Designing a minibinder for a ribonuclease P protein

How can a small protein grip a surface where positive charges lie beside exposed hydrophobic side chains? Charges need partners or water, while nonpolar groups need close-fitting cover. That was the problem posed by the ribonuclease P protein component of Candidatus Trichorickettsia mobilis. None of these binders was made or assayed, and all structures and binding effects were computed.

Target sequence: MAISSLKNQAAFDKINQKGQRLHSPYCTIVILENVSASLPKYTDHISLGMKVSKKLGNAVIRNKIKRRIRHLIRIIPCYNSLNINLALIFIPKKNFDKVEFATLVNTVSHMLNTKSSLRDR

Starting binder, 64 residues: MSLPVLEFLVRHFEEKGGVSPEEMRMLRSIYRRFRRGNRTLSEEEKRLLRMAAKKANRWYDSHD

The predicted pose of the binder on its target:
């Protein structure tokens, strides 16, 4: 699995405009598939952006939130083992840093599974 | 309890440690059964999963 950061505002705007929004009590995820369809062969790659509002806490709290998001995206294997390339904006909600980590794993896994279930047929 | 959470717990404790060899064996057994569609859990297995989830959360609360 390869994970890179979104580079600029134009990338954020494209995903926000064209992407599908997935909602949960703890976060919103905006996802746009197949953004790098020109790759020579399929590789699992995620371009990850984060919108962490200053209202969520001070710099220490926001950095904890960002680290949790990176952990989640790295360890959710059932979606990242597919031969797809996607861009993802992660938008955490209030108290994201206080949610049990296994709960976040479950929530985000189901959000991404719902997106992919139609692709299995 | 879901298959993604079970996979997370197995990988976490394989990498970080923090459970006994018997507990690790039980976690792997539960995961393999869930993969095959067998969702049956004994009371002992339920207690193990609750303990494992709490330990993993404490790890992520105390580590960057």
């Amino acid at each position: 699995m390869a994970i890179s950061s979104l580079k600029n505002q134009a990338a954020f705007d494209k995903i926000n405009q064209k992407g599908q929004r997935l909602h949960s009590p703890y976060c919103t995820i905006v996802i746009l598939e197949n953004v790098s369809a020109s790759l020579p062969k399929y590789t699992d790659h995620i371009s990850l952006g984060m919108k962490v509002s200053k209202k969520l806490g001070n710099a220490v709290i926001r950095n904890k939130i960002k680290r949790r998001i990176r952990h989640l995206i790295r360890i959710i294997p059932c979606y990242n083992s597919l031969n797809i390339n996607l861009a993802l904006i992660f938008i955490p909600k209030k108290n994201f840093d206080k949610v049990e980590f296994a709960t976040l794993v479950n929530t985000v896994s189901h959000m991404l599974n719902t997106k992919s279930s139609l692709r299995d047929r | 309890m879901s298959l993604p959470v079970l996979e997370f717990l197995v990988r976490h404790f394989e990498e970080k440690g923090g459970v006994s060899p018997e507990e690790m064996r039980m976690l792997r057994s539960i995961y393999r059964r869930f993969r095959r569609g067998n969702r049956t859990l004994s009371e002992e297995e339920k207690r193990l999963l609750r303990m494992a989830a709490k330990k993993a959360n404490r790890w992520y609360d105390s580590h960057d």

The target offered Lys64, Arg67 and Arg68 on the charged side, and Ile75, Phe101 and Val105 on the nonpolar side. The binder met them with its first and third helices. Each mutant was compared with the baseline, the best design up to that point, and every replacement was in the binder.

Mutant 1. We begin with Glu7 to Lys, in the first helix against target Pro77, and Arg39 to Thr, in a loop with no steady target contact. This variant's predicted binding was stronger than the starting design's, and it became the baseline. Lys7 only grazed Pro77 and Thr39 stayed clear, so the contacts did not explain the gain.

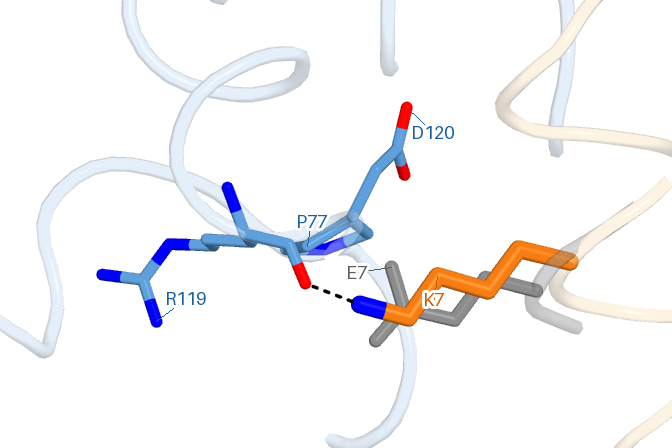
Glu7 to Lys near target Pro77, Arg119 and Asp120, with the old side chain gray, the new one orange and target residues blue. The close-ups each come from a single predicted structure, whose polar contacts are dashed; the text counts only contacts that most of the models share.

Mutant 2. Leu3 to Ile changed a first-helix residue with no lasting contact, and Asp64 to Glu lengthened the terminal acid lying against target Arg67. What the pair produced was essentially unaltered predicted binding, and the baseline stayed. Glu64 still rested on Arg67, suggesting that the chain end could accommodate either acid.

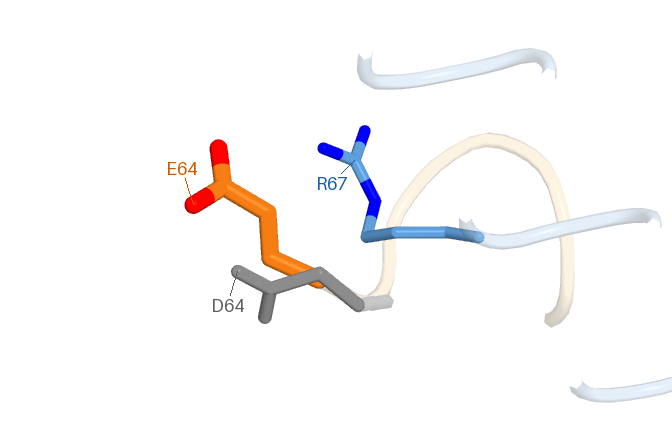
Asp64 to Glu beside target Arg67.

Mutant 3. Leu3 to Ile came next with Ser2 to Met, at a loop residue that hydrogen-bonded to target Asn106. Predicted binding was severely impaired, and the binder could not be placed reliably. Since Ile3 had just been tolerated, the loss of the serine hydroxyl was the likelier cause.

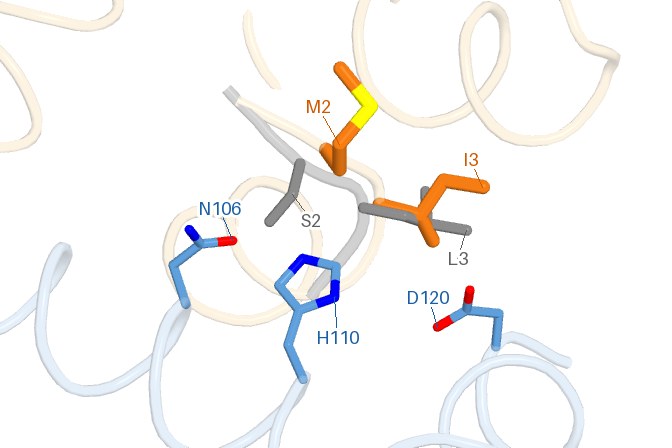
Ser2 to Met and Leu3 to Ile, laid onto the baseline pose, near target Asn106, His110 and Asp120.

Mutant 4. Leu3 to Phe accompanied Phe8 to Leu, in the first helix, where the ring lay on target Ile75, Phe101 and Val105. Predicted affinity stood far below the baseline's, with no trustworthy pose. Leucine may have covered too little of that patch, although the new ring at position 3 could also have interfered.

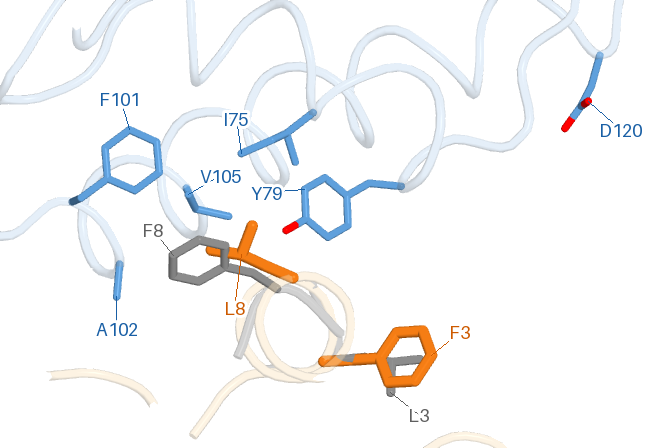
Phe8 to Leu and Leu3 to Phe, with target Ile75, Tyr79, Phe101, Ala102, Val105 and Asp120.

Mutant 5. Val5 to Ala trimmed a side chain touching target Ala102 and Asn106. Asn57 to Ala, in the third helix, changed a residue that rested on target Glu100 and hydrogen-bonded to Arg68 and the Phe101 backbone. This variant's modelled binding was much weaker, and its placement uncertain. Lost packing, lost hydrogen bonds or both could have been responsible.

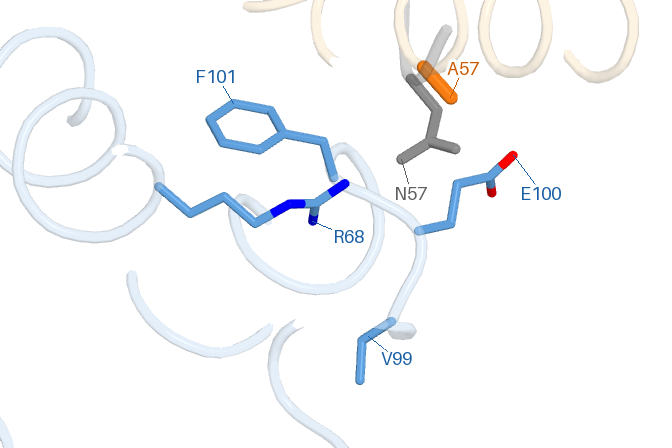
Asn57 to Ala, laid onto the baseline pose, with target Arg68, Val99, Glu100 and Phe101.

Mutant 6. Leu3 to Ile returned with Asp61 to Glu, at a third-helix acid forming salt bridges with target Lys64 and Arg68. The result was weaker predicted binding. Glu61 kept the bridge to Lys64 but lost Arg68. The charge was the same, so the extra methylene probably put the carboxylate out of position.

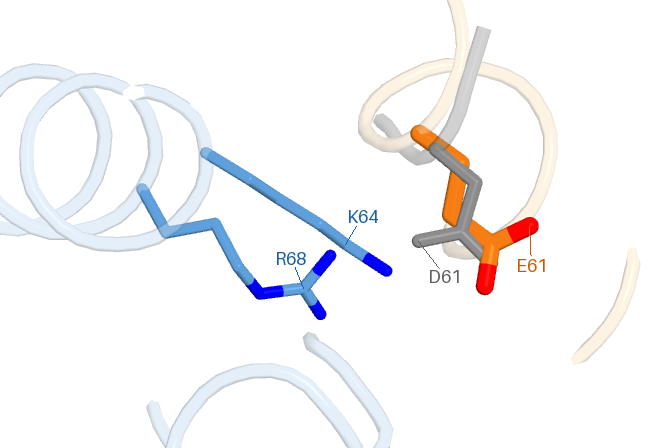
Asp61 to Glu with target Lys64 and Arg68.

Mutant 7. Arg35 to Gln altered the second helix, away from the interface, while Asn57 to Tyr altered the residue meeting target Arg68, Glu100 and Phe101. Computed binding was badly impaired, and no dependable pose emerged. A bulky ring plausibly did not fit where the amide had reached the target backbone.

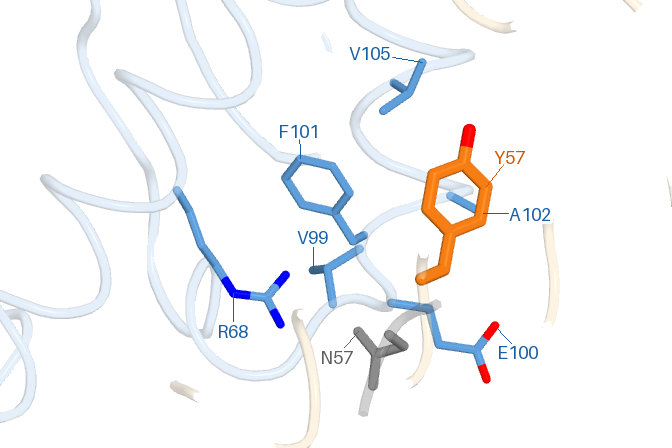
Asn57 to Tyr among target Arg68, Val99, Glu100, Phe101, Ala102 and Val105.

Mutant 8. Leu9 to Phe enlarged a first-helix residue that had no steady contact, and Asn57 to Ser shortened that same partner of target Arg68, Glu100 and Phe101. Predicted affinity stood far above the baseline's, and both replacements were carried forward. Phe9 reached target Ala102, while Ser57 gave up Arg68 but hydrogen-bonded to Glu100 and the Phe101 backbone. Binder Asp61 also settled against Lys64, and Asp64 lost its packing on Arg67. Added nonpolar cover and a compact hydrogen-bonding group may both have helped.

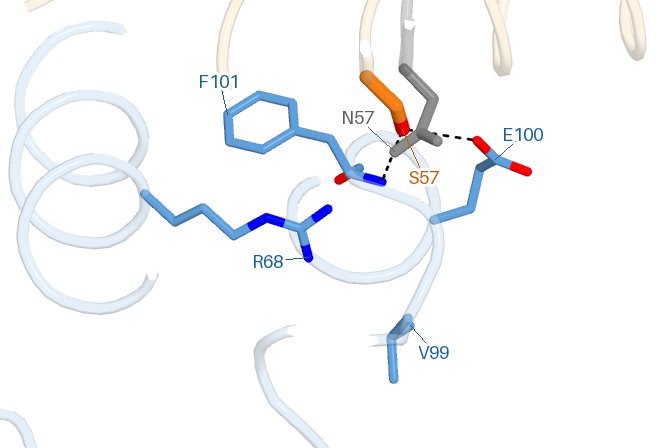
Asn57 to Ser with target Arg68, Val99, Glu100 and Phe101.

Mutant 9. In the third helix, Ala53 to Arg changed a contact with target Glu100, and Tyr60 to Leu removed a ring lying on target His71 and Phe101. This variant's predicted binding was far weaker, with no reliable pose. Arginine might have been crowded despite the nearby acid, or leucine might have been a poor substitute for the ring.

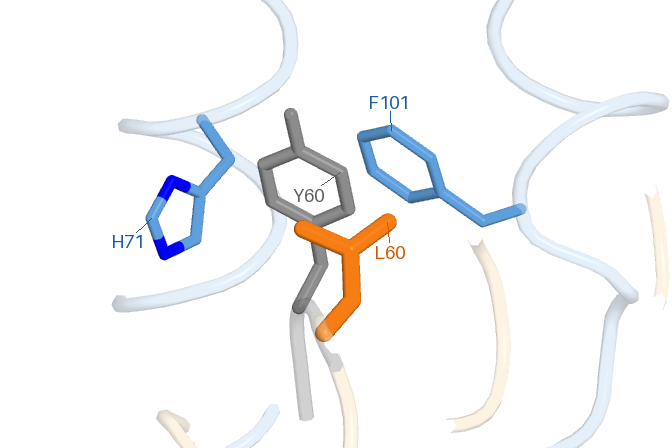
Tyr60 to Leu with target His71 and Phe101.

Mutant 10. Phe8 to Val and Tyr60 to Glu exchanged both binder rings that touched target Phe101. They produced much weaker modelled binding and no settled placement. Valine offered less cover, and a carboxylate probably paid a price for sitting beside nonpolar surface.

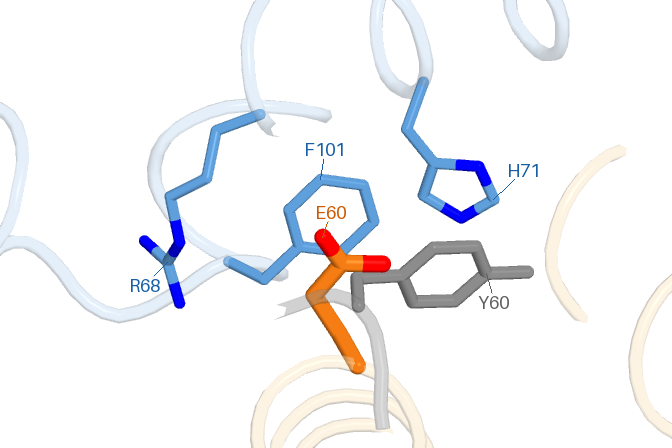
Tyr60 to Glu with target Arg68, His71 and Phe101.

Mutant 11. The same contacts around target Phe101 were changed by Phe8 to His and Tyr60 to Arg. Predicted binding was greatly impaired, and the pose was again uncertain. Histidine kept a ring, but a smaller, polar one, and arginine may have been repelled by the target's positive charges.

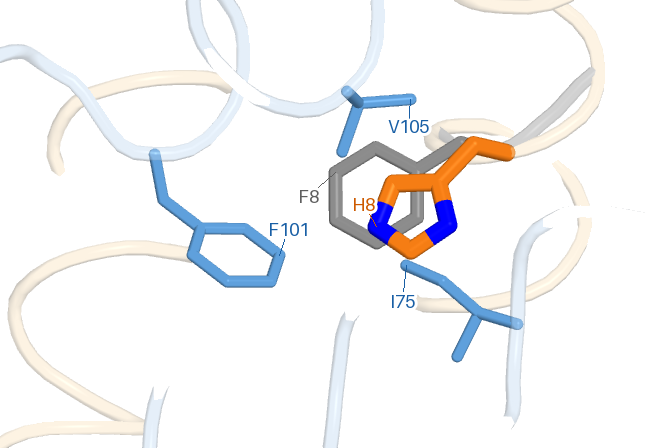
Phe8 to His, laid onto the baseline pose, with target Ile75, Phe101 and Val105.

Mutant 12. Ser2 to Ala removed the hydroxyl bonded to target Asn106. Asp61 to Asn neutralized the residue that bridged target Lys64 and Arg68 and made a backbone hydrogen bond with Arg67. Expected affinity fell far below the baseline's, with no credible pose. Shapes had changed little, which pointed to lost polar interactions at either site or both.

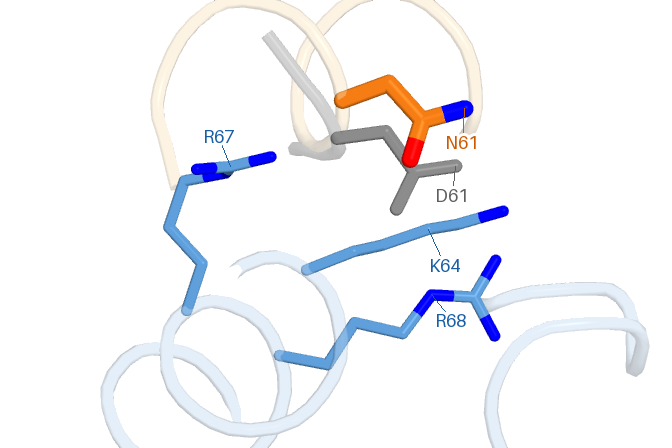
Asp61 to Asn, laid onto the baseline pose, with target Lys64, Arg67 and Arg68.

Mutant 13. Phe8 to Tyr added a hydroxyl to the ring on target Ile75, Phe101 and Val105, and Ser62 to Leu changed a third-helix residue without a steady partner. This variant's predicted binding was much weaker, and it could not be positioned with confidence. Burying a hydroxyl in that patch may have been costly, though Leu62 was not ruled out.

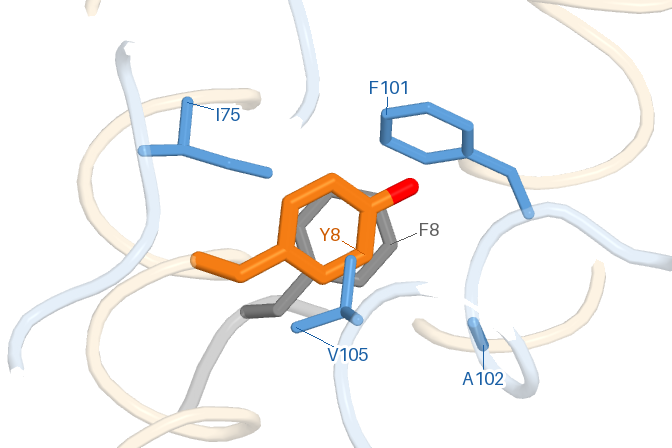
Phe8 to Tyr with target Ile75, Phe101, Ala102 and Val105.

Mutant 14. Tyr60 to Val changed the contact with target His71 and Phe101, and His63 to Trp changed a tail residue with a backbone hydrogen bond to His71. Together they produced weaker predicted binding. Val60 touched target Arg68, His71 and Phe101, while Trp63 traded the hydrogen bond for packing on target Asn63. Binder Val5 reached Val105, and binder Trp59 reached His71. A pose could thus survive without the ring at position 60, but the new packing apparently did not repay the losses.

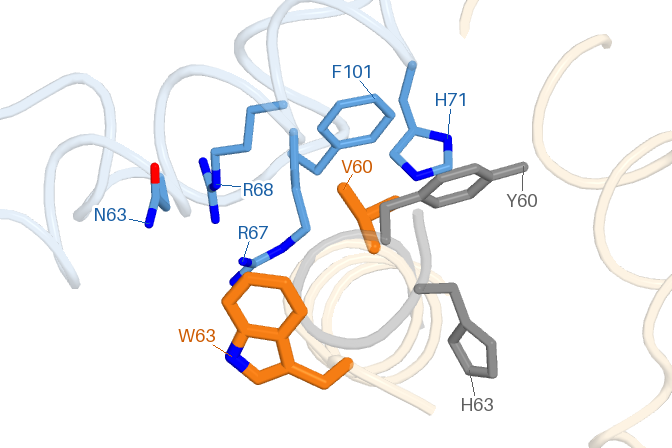
Tyr60 to Val and His63 to Trp, with target Asn63, Arg67, Arg68, His71 and Phe101.

Mutant 15. Lys7 to Glu restored the starting residue, alongside Arg35 to Lys; neither old side chain had a steady target contact. Predicted binding was preserved, and the baseline was kept. Glu7 only brushed target Pro77 and Lys35 stayed clear, suggesting that the charge at position 7 mattered little here.

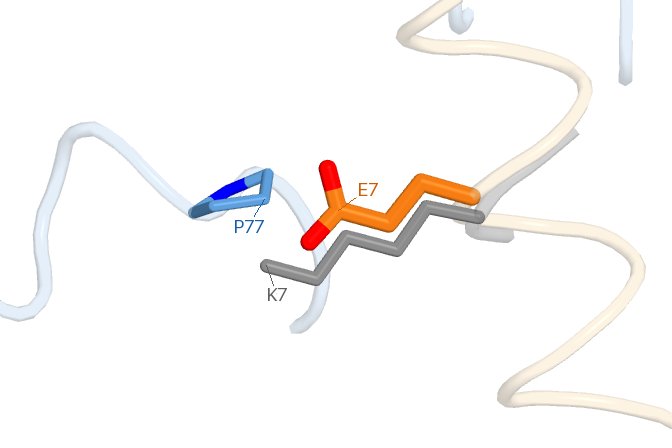
Lys7 to Glu near target Pro77.

Mutant 16. Phe9 to Leu changed the contact with target Ala102, and Asp61 to Gly removed the side chain bridging target Lys64 and Arg68. Modelled affinity stood far below the baseline's. Neither new residue held the target, and the binder shifted: its Phe8 and Ser57 moved onto Ala102, Ser57 packed against Phe101, and His63 lost its bond to His71. Glycine may also have loosened the helix.

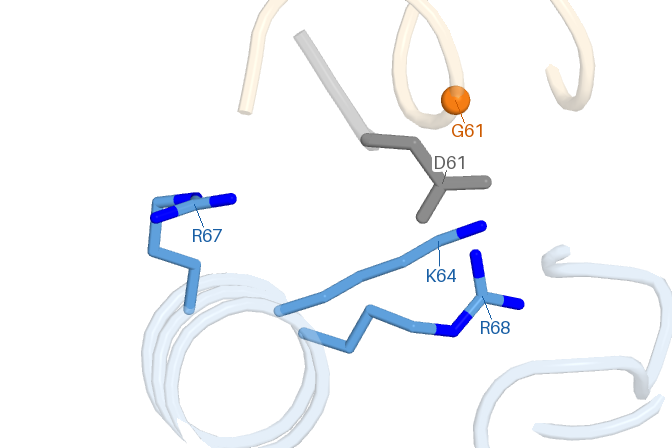
Asp61 to Gly with target Lys64, Arg67 and Arg68.

Mutant 17. Lys54 to Met and Asp64 to Ala removed charges at the interface's edge, the first grazing target Glu100 and the second Arg67 and His71. This variant's predicted binding was far weaker. The same light contacts remained and did not explain the drop, though longer-range attraction between opposite charges may have been lost.

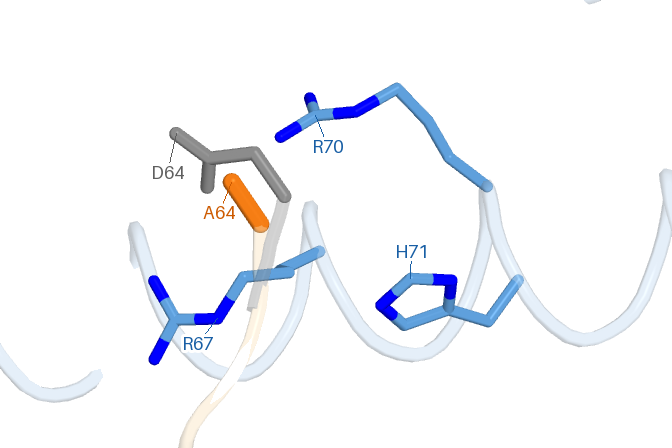
Asp64 to Ala near target Arg67, Arg70 and His71.

Mutant 18. Pro4 to Tyr enlarged a first-helix residue resting on target Ser109, and Lys46 to Glu reversed a third-helix charge away from the interface. They produced tighter predicted binding, and both entered the baseline. Tyr4 spread across target Asn80, Ser109, His110 and Asn113, hydrogen-bonding to the last. Binder Phe8 also reached Ala102, and Tyr60 gained a backbone hydrogen bond with His71. A ring with a polar tip plausibly suited this polar rim, although Glu46 might have helped by making the binder less positive.

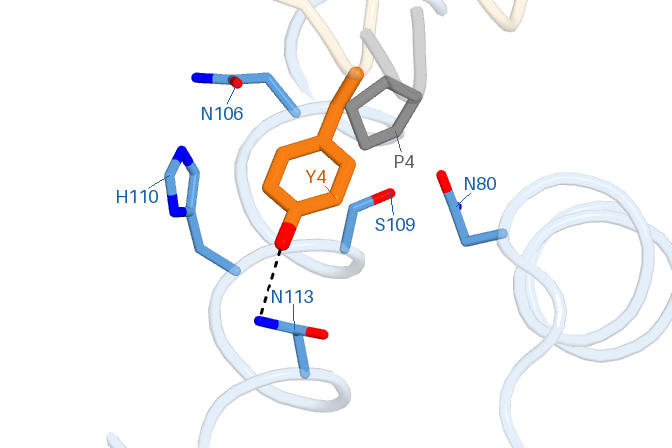
Pro4 to Tyr with target Asn80, Asn106, Ser109, His110 and Asn113.

Mutant 19. Glu15 to Leu changed a first-helix residue that packed against and hydrogen-bonded to target Tyr79. Tyr60 to Gln changed the residue engaging target His71, Ile75 and Phe101. Predicted binding was severely impaired, leaving no reliable pose. Leucine could not make that hydrogen bond, and glutamine presumably gave poorer nonpolar cover.

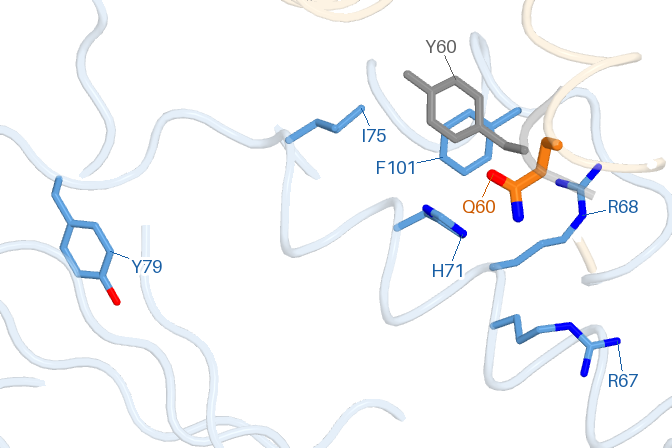
Tyr60 to Gln with target Arg67, Arg68, His71, Ile75, Tyr79 and Phe101.

The best design was therefore mutant 18, carrying Pro4 to Tyr, Glu7 to Lys, Leu9 to Phe, Arg39 to Thr, Lys46 to Glu and Asn57 to Ser. Its interface was modelled with confidence, and it was predicted to bind far better than the starting design.

Final sequence: MSLYVLKFFVRHFEEKGGVSPEEMRMLRSIYRRFRRGNTTLSEEEERLLRMAAKKASRWYDSHD

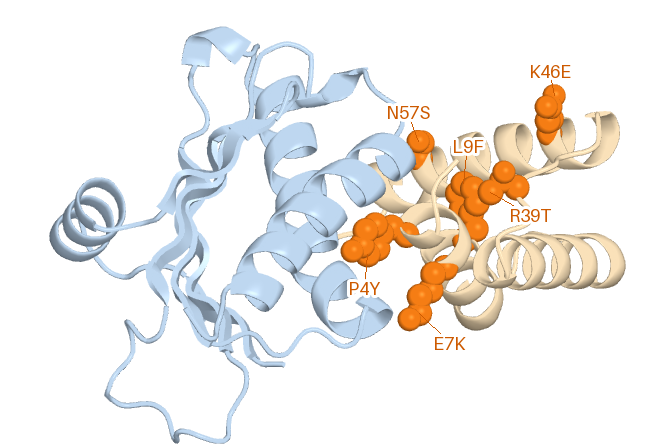
The final complex, with the target pale blue, the binder pale orange and side chains that differ from the start as orange spheres.

What, then, did this target want? Replacements always came in pairs, so each lesson was an inference. The predictions favored an aromatic center: binder Phe8 and Tyr60 around target Ile75 and Phe101, with Val5 and Phe9 on target Ala102. Around it they favored well-placed polar groups on the binder: Ser2 at Asn106, Tyr4 reaching Asn113, a compact Ser57 at Glu100 and the Phe101 backbone, and perhaps Glu15 at Tyr79. Facing the target's Lys64, Arg67 and Arg68, they favored aspartate at binder position 61 and either acid at position 64. They argued against smaller or more polar residues at positions 8 and 60, against either bulk or a bare methyl group at position 57, and against neutralizing the acids that faced the target's positive patch.